# Mutating a minibinder against an SMP-30/Gluconolactonase/LRE-like protein

The binder covers an exposed strand near the target's N-terminus and a neighbouring surface of aromatic and charged side chains. The target is a bacterial SMP-30/Gluconolactonase/LRE-like region domain-containing protein. The 63-residue minibinder pairs its first strand with the exposed one, while its second strand and a helix add contacts alongside.

Target: MAFFELKRERNTFQLVPWGTPVKVGKDPFTGQFTPDGRFYLTSNWGRNFGKDVKTVEQRLPTERGTVTAIQLTDSQHQVISTAISDISPESLAISPDGALVVTVNMRGTAFVPTSPRFTREASLSLLSLDRVGHLTKVGDYPFEGILPESAAFDASAIAWPLPFTIILRLNQKAGSNFGKGFVNHNLHYGA

Starting binder: MSDVLLRIGVADHYDDSLNDFKVNISVRLESGEPTEKDREEIEKVLEELKEKVKEYLREKKKS

The two are predicted to dock like this:
């Protein structure tokens, strides 16, 4: 992971390095800053890109991926926690208060339908993030959906265990060259 | 005296469907609201960063 700052200088912008790069988990696909800017979270998909791995299916992981929390500082960022997520976590979302983290896990939906590893079931993993940056796995919540695109917390979401809603974006035409349509699917958590 | 507008995280990975590297950029607004003109210029800077990172990764893979 590499970090930068974009600085305004009169009528132009300057892009400058911010600290040194940080090594995280295997195959980091995406990441997000926490709302307060103290942490950066990555979803680590865990694909295998070794020279002896020939096919897309061989690259797809069999073990659960991870989430890494990086503590951000003025110059030296550091990994402070890593937690297990689920199979093939591609997308990540953080609650407005920064206390909840969701990964969107493709599971077996990333395989072609003829594969013995294919499933129609994906999942969300819920994790908590404490004030010092420690991640704790709360659970996995399966749902039926192929190649889930993303998730977002509803704007009213607050710290768990209070009720909150996840807005799940599914590709309406998964497997189509015209897969531009998305369907929002609300998932409800809490008491 | 900091004029930091954005903080930026850069992740990269090889994308099998593209047979190429994909660069994901995350941003957090640190100060001020950008104007519409600023947003256009910022998008240019970020797209240039993506391309430079991809070029670096392609050259590194060849060696």
């Amino acid at each position: 992971m590499a970090f930068f700052e974009l600085k305004r200088e009169r009528n132009t912008f300057q892009l400058v390095p911010w600290g040194t790069p940080v090594k995280v988990g295997k195959d980091p696909f995406t990441g997000q800053f926490t709302p307060d800017g103290r942490f950066y979270l990555t979803s680590n998909w865990g694909r295998n890109f070794g020279k002896d791995v020939k096919t897309v299916e061989q690259r797809l992981p069999t073990e659960r991926g991870t989430v890494t929390a990086i503590q951000l500082t003025d110059s030296q960022h550091q990994v402070i926690s890593t937690a297990i997520s689920d199979i093939s976590p591609e997308s990540l979302a953080i609650s407005p208060d920064g206390a909840l983290v969701v990964t969107v896990n493709m599971r077996g939906t990333a395989f072609v339908p003829t594969s013995p590893r294919f499933t129609r079931e994906a999942s969300l993993s819920l994790l908590s993030l404490d004030r010092v940056g420690h991640l704790t796995k709360v659970g996995d919540y399966p749902f039926e959906g192929i190649l889930p695109e993303s998730a977002a917390f509803d704007a009213s979401a607050i710290a768990w265990p209070l009720p909150f809603t996840i807005i799940l974006r599914l590709n309406q035409k998964a497997g189509s060259n015209f897969g531009k349509g998305f369907v929002n699917h609300n998932l409800h958590y809490g008491a | 005296m900091s004029d930091v507008l954005l903080r930026i995280g850069v992740a990269d990975h090889y994308d099998d469907s593209l047979n190429d590297f994909k660069v994901n950029i995350s941003v957090r607004l640190e100060s001020g609201e950008p104007t519409e003109k600023d947003r256009e210029e910022i998008e240019k800077v970020l797209e240039e960063l993506k391309e430079k990172v991809k070029e670096y990764l392609r050259e590194k893979k060849k060696s």

All structures and binding outcomes here are computational predictions, not experimental measurements. Each trial mutates the incumbent, the best design so far, and is compared with it.

## Trial 1: D16Y

The binder's loop residue D16 touches target V56 and forms a salt bridge with R59. With tyrosine here, the design scores level with the incumbent. The ring packs against target F49 and R59, perhaps making up for the lost charge pair. The incumbent stays.

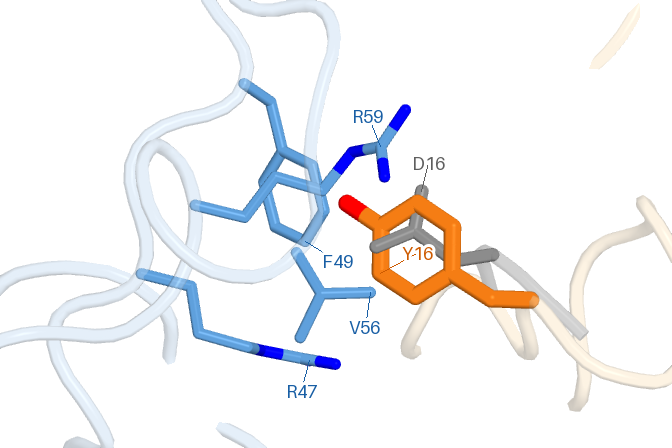
D16Y near target R47, F49, V56 and R59, with the old side chain gray, the new one orange and the target blue. In every panel, a dashed line is a polar contact in that particular model; the text follows the consensus of the predictions, so the two can differ.

## Trial 2: H13I

H13, on the binder's first strand, rests against target F29. The isoleucine variant scores below the incumbent and is dropped. It still touches F29, and binder S2 picks up target K7, so the contacts do not explain the loss.

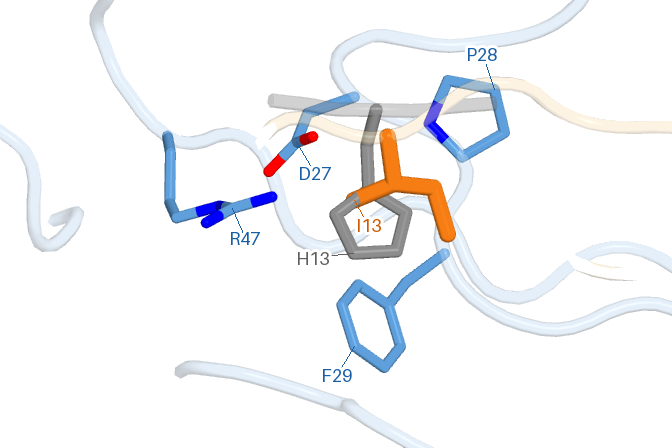
H13I beside target D27, P28, F29 and R47.

## Trial 3: L5Y, L6F, D38P and I42E

Binder L5 and L6 make backbone hydrogen bonds with target L6. In the helix, D38 pairs with target R8 and I42 touches target L6, while L5, D38 and I42 all meet target F13.

The combination scores far below the incumbent. Both aromatic replacements keep the strand pairing, but P38 and E42 make no lasting target contact. The lost helix contacts may be responsible, though no mutation is isolated.

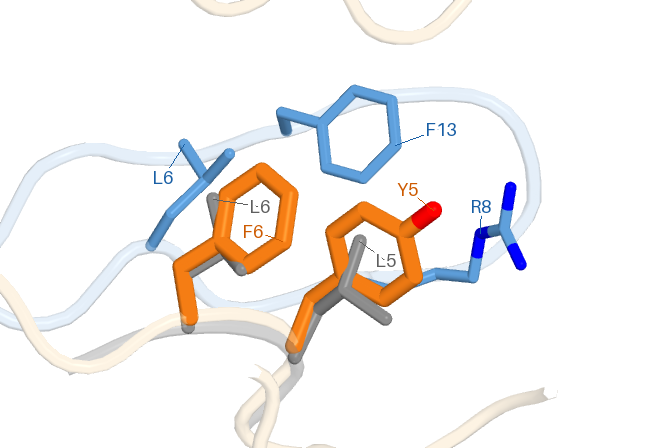
L5Y and L6F with target L6, R8 and F13.

## Trial 4: I8V

I8, in the binder's first strand, packs against target F4 and hydrogen-bonds to its backbone. Shortening it to valine leaves the design scoring about even, and the incumbent stands. Both interactions persist, although binder S26 loses touch with target F33. Valine, also branched and suited to strands, appears sufficient.

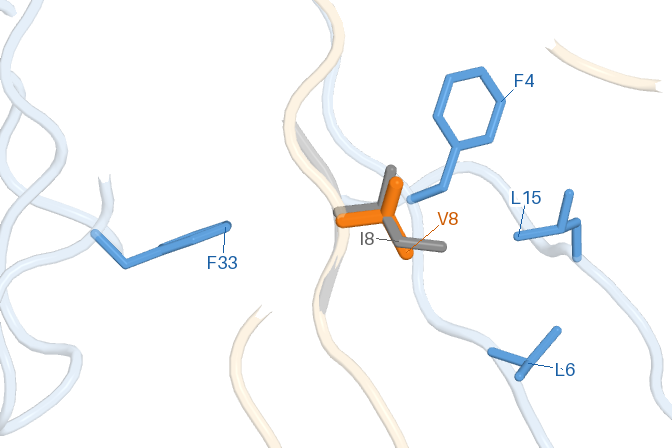
I8V among target F4, L6, L15 and F33.

## Trial 5: I42Q

From the binder's helix, I42 leans on target L6 and F13. Glutamine scores on a par with it and is not retained. The new side chain reaches both residues, probably through its methylene groups, while binder D3 loses its backbone bond to target R8.

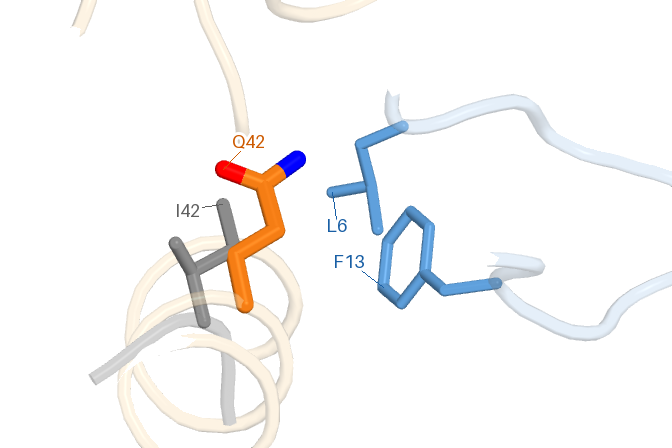
I42Q facing target L6 and F13.

## Trial 6: V10L

Binder V10 pairs its backbone with target A2 and sets its side chain against F4. The leucine design scores much the same, so valine stays. Both contacts survive, suggesting room for a slightly larger hydrophobic group but no reward for it.

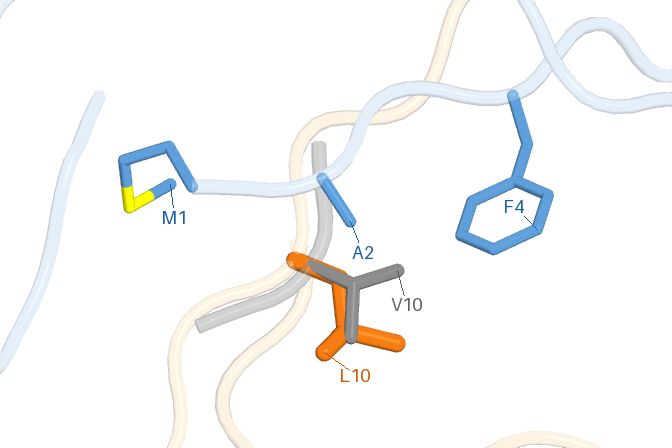
V10L near target M1, A2 and F4.

## Trial 7: R28E

R28, on the binder's second strand, lies against target F33, D36 and G37 and hydrogen-bonds to the P35 backbone. Reversing its charge gives a design that scores below the incumbent.

Glutamate retains F33 and bonds to the G37 backbone instead, while binder R7 loses F33. A shorter, negative side chain probably suits this acidic loop less well than arginine, which can donate hydrogen bonds to backbone carbonyls.

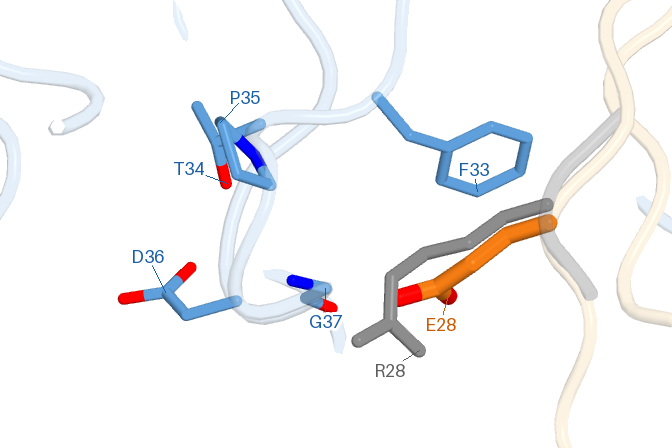
R28E beside target F33 and the loop from T34 to G37.

## Trial 8: L6H, D16Q, R28K and I42K

Binder L6 and I42 both contact target L6, D16 pairs with target R59, and R28 holds the loop around target P35. The mutant scores far below the incumbent. No reliable bound arrangement emerges, so there are no new contacts to read. Placing polar groups at two hydrophobic positions could contribute, but the mutations cannot be separated.

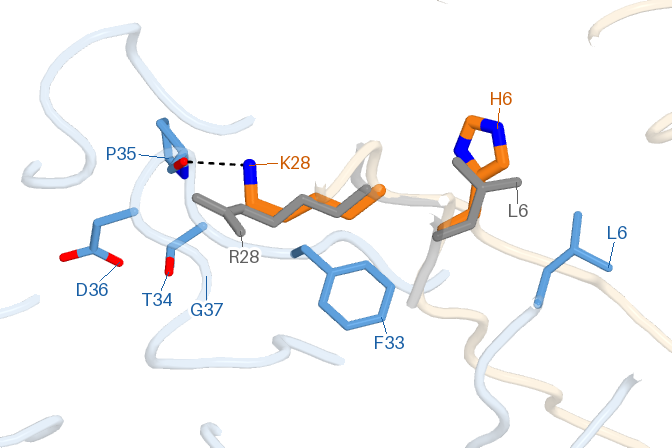
R28K and L6H with target L6 and F33 through G37.

## Trial 9: H13D

Aspartate replaces binder H13, the neighbour of target F29. This design scores below the incumbent. D13 keeps that contact and gains a salt bridge to target R47, but sits close to the negative D27. Repulsion may offset the new bridge; since uncharged isoleucine also fell short, losing histidine itself may matter.

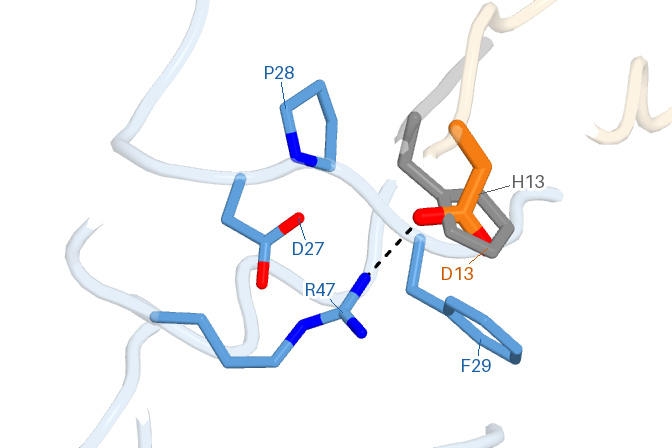
H13D among target D27, P28, F29 and R47.

## Trial 10: I8Y, R28K, E41P and I42L

Binder I8 contacts target F4, R28 lies along the P35 loop, and the helix residues E41 and I42 meet target F13, with I42 also reaching target L6. Together the mutations score below the incumbent.

Y8 spreads across target F4, L6 and L15. K28 keeps the P35 bond but loses D36 and G37, and L42 loses target L6. The start of the binder's strand also shifts, breaking a backbone bond from binder L5 to target L6. Crowding by tyrosine or helix strain from proline could each play a part.

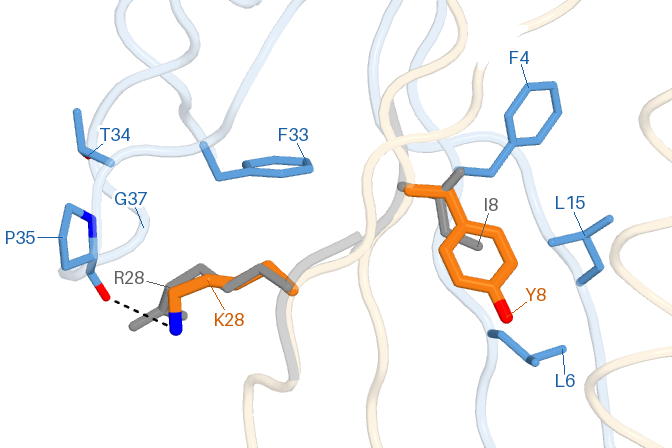
I8Y and R28K near target F4, L6, L15, F33, P35 and G37.

## Trial 11: L5Q, D16I, S26G and L49Y

Binder L5 touches target F13, and D16 pairs with R59. The binder's S26 hydrogen-bonds to target G31 and Y40, and its L49 packs against target F4 and L15.

This variant scores far below the incumbent, and its placement on the target is uncertain. Removing the serine hydroxyl and an acidic group while enlarging a packed leucine offers several possible causes, none tested separately.

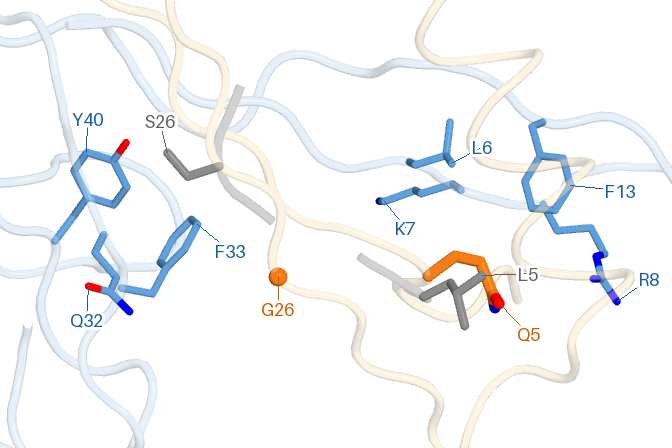
L5Q and S26G with target L6, K7, R8, F13, F33 and Y40.

## Trial 12: R7T

R7 extends from the binder's first strand across target W18 and F33 and forms a salt bridge with E5. Threonine scores below it, so arginine stays. The shorter residue still meets both rings but loses E5 entirely, which suggests that reach and positive charge matter here.

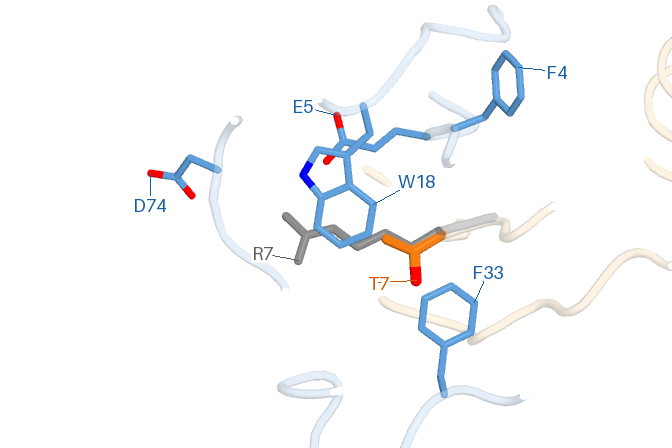
R7T near target F4, E5, W18, F33 and D74.

## Trial 13: E41D

The binder's helix residue E41 touches target F13. With aspartate, the design scores about the same and is set aside. Charge and contact are both preserved, so the extra methylene seems dispensable.

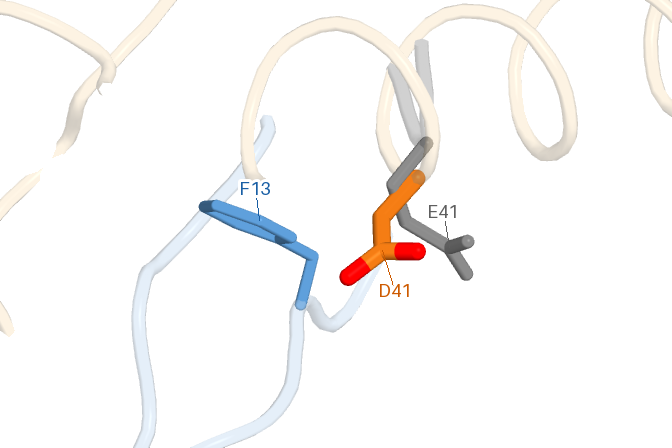
E41D beside target F13.

## Trial 14: V4H

Near the start of the binder's strand, V4 packs against target E5 and K7. The histidine variant scores level with the incumbent, which remains. H4 only grazes target L6 and K7, and binder D3 loses its backbone bond to target R8. These peripheral contacts apparently contribute little.

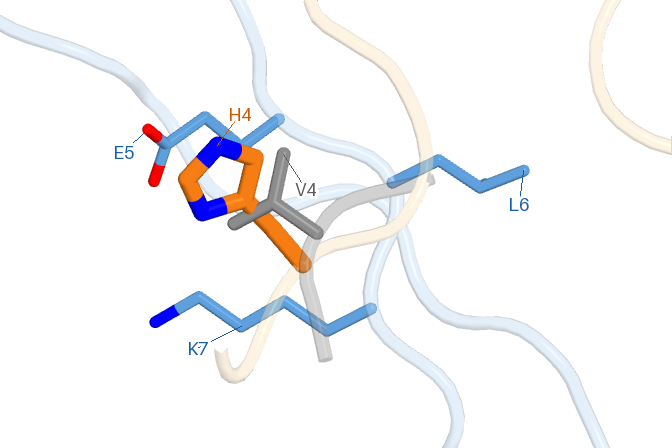
V4H near target E5, L6 and K7.

## Trial 15: D3N, L5A, D12N and R28E

Binder D3 and L5 form backbone bonds with target R8 and L6 respectively, D12 brushes target P28, and R28 lies along the P35 loop. The resulting design scores far below the incumbent, with no dependable model of the complex. R28E is unfavorable alone, and the larger drop suggests that the other mutations add to the cost.

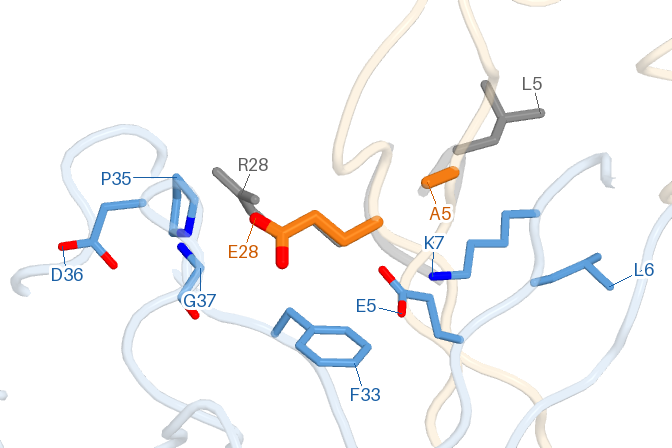
R28E and L5A with target E5, L6, K7, F33, P35, D36 and G37.

## Trial 16: G9Y

Lacking a side chain, binder G9 only skims target M1, A2, F3, F33 and Y40. Tyrosine scores about even with it and is not adopted. The ring packs against target M1, F3, F33 and Y40, while the binder's N-terminal contacts rearrange. There is evidently space here, but filling it this way brings no predicted gain in binding.

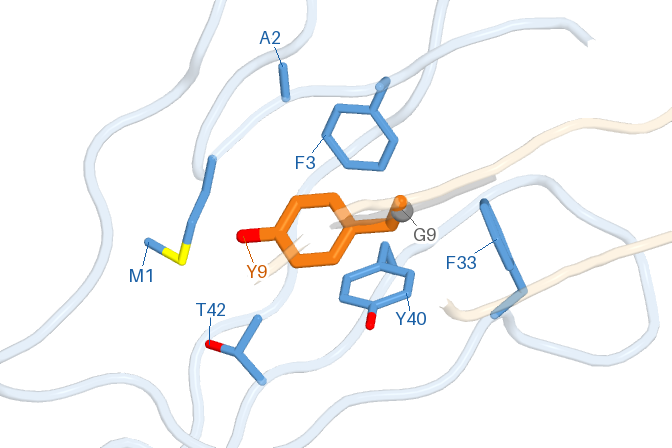
G9Y among target M1, A2, F3, F33, Y40 and T42.

## Trial 17: M1L

The binder's first residue, M1, has no persistent contact with the target. With leucine, the design scores above the incumbent and replaces it.

L1 merely brushes target R8, too little to explain the gain. The neighbouring segment also sits differently in this model, with binder V4 now pairing with target R8 and binder L5 facing target E5 and K7.

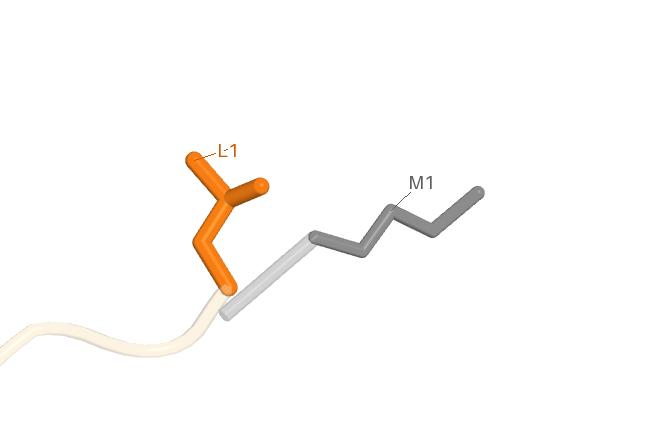
M1L, with the old binder overlaid on the new pose and no target residue near enough to draw.

## Trial 18: V4I, L5K, G9V and H13I

In the M1L incumbent, binder V4 contacts target R8 and F13, and L5 touches E5 and K7. Binder G9 skims target F3, F33 and Y40, while H13 packs against target F29 and bonds to its backbone. The combination scores above the incumbent and is carried forward.

I4 keeps valine's contacts, K5 adds a salt bridge to target E5, and V9 packs against target M1, F3, F33 and Y40. I13 still touches F29 but lacks the hydrogen bond. Elsewhere, binder R7 gains a salt bridge to target D74, while binder N24 and S26 lose bonds to the target backbone.

Better charge pairing and a filled hollow are plausible reasons, but no single mutation can take the credit. H13I, unfavorable alone in the starting design, may simply be carried by the others.

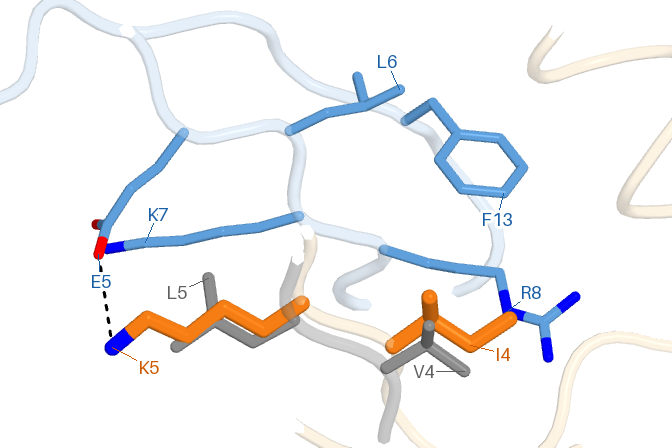
V4I and L5K beside target E5, L6, K7, R8 and F13.

## The resulting design

The best design carries M1L, V4I, L5K, G9V and H13I. It scores far above the starting binder, and its interface is predicted with confidence.

Final binder: LSDIKLRIVVADIYDDSLNDFKVNISVRLESGEPTEKDREEIEKVLEELKEKVKEYLREKKKS

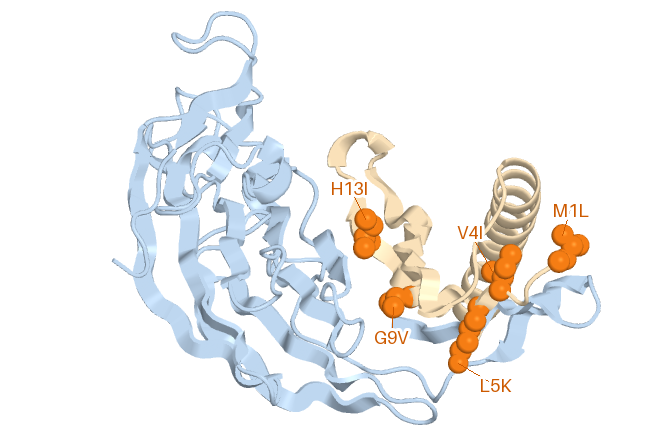
The final complex, with the target pale blue, the binder pale orange and side chains that differ from the start as orange spheres.

## What this target wants from a binder

The predictions favor a strand whose backbone pairs with target A2, F4, L6 and R8 through binder positions 10, 8, 6 and 4. Aliphatic side chains there, backed by helix positions 42, 45 and 49, cover target F4, L6, F13 and L15. Modest substitutions at 8, 10, 41 and 42 make little difference.

Long, positive side chains are favored at binder 7, reaching target E5 and D74, and at 28, along the P35 loop. Lysine at 5 and valine at 9 fit their surroundings, though their support comes only from a combination. Binder S26 bonds to target Y40, and binder D16 and D38 pair with target arginines, although tyrosine does as well at 16.

The predictions argue against threonine at binder 7, acidic residues at 13 or 28, and combinations that disturb several established contacts at once. Extra contacts alone do not guarantee stronger predicted binding.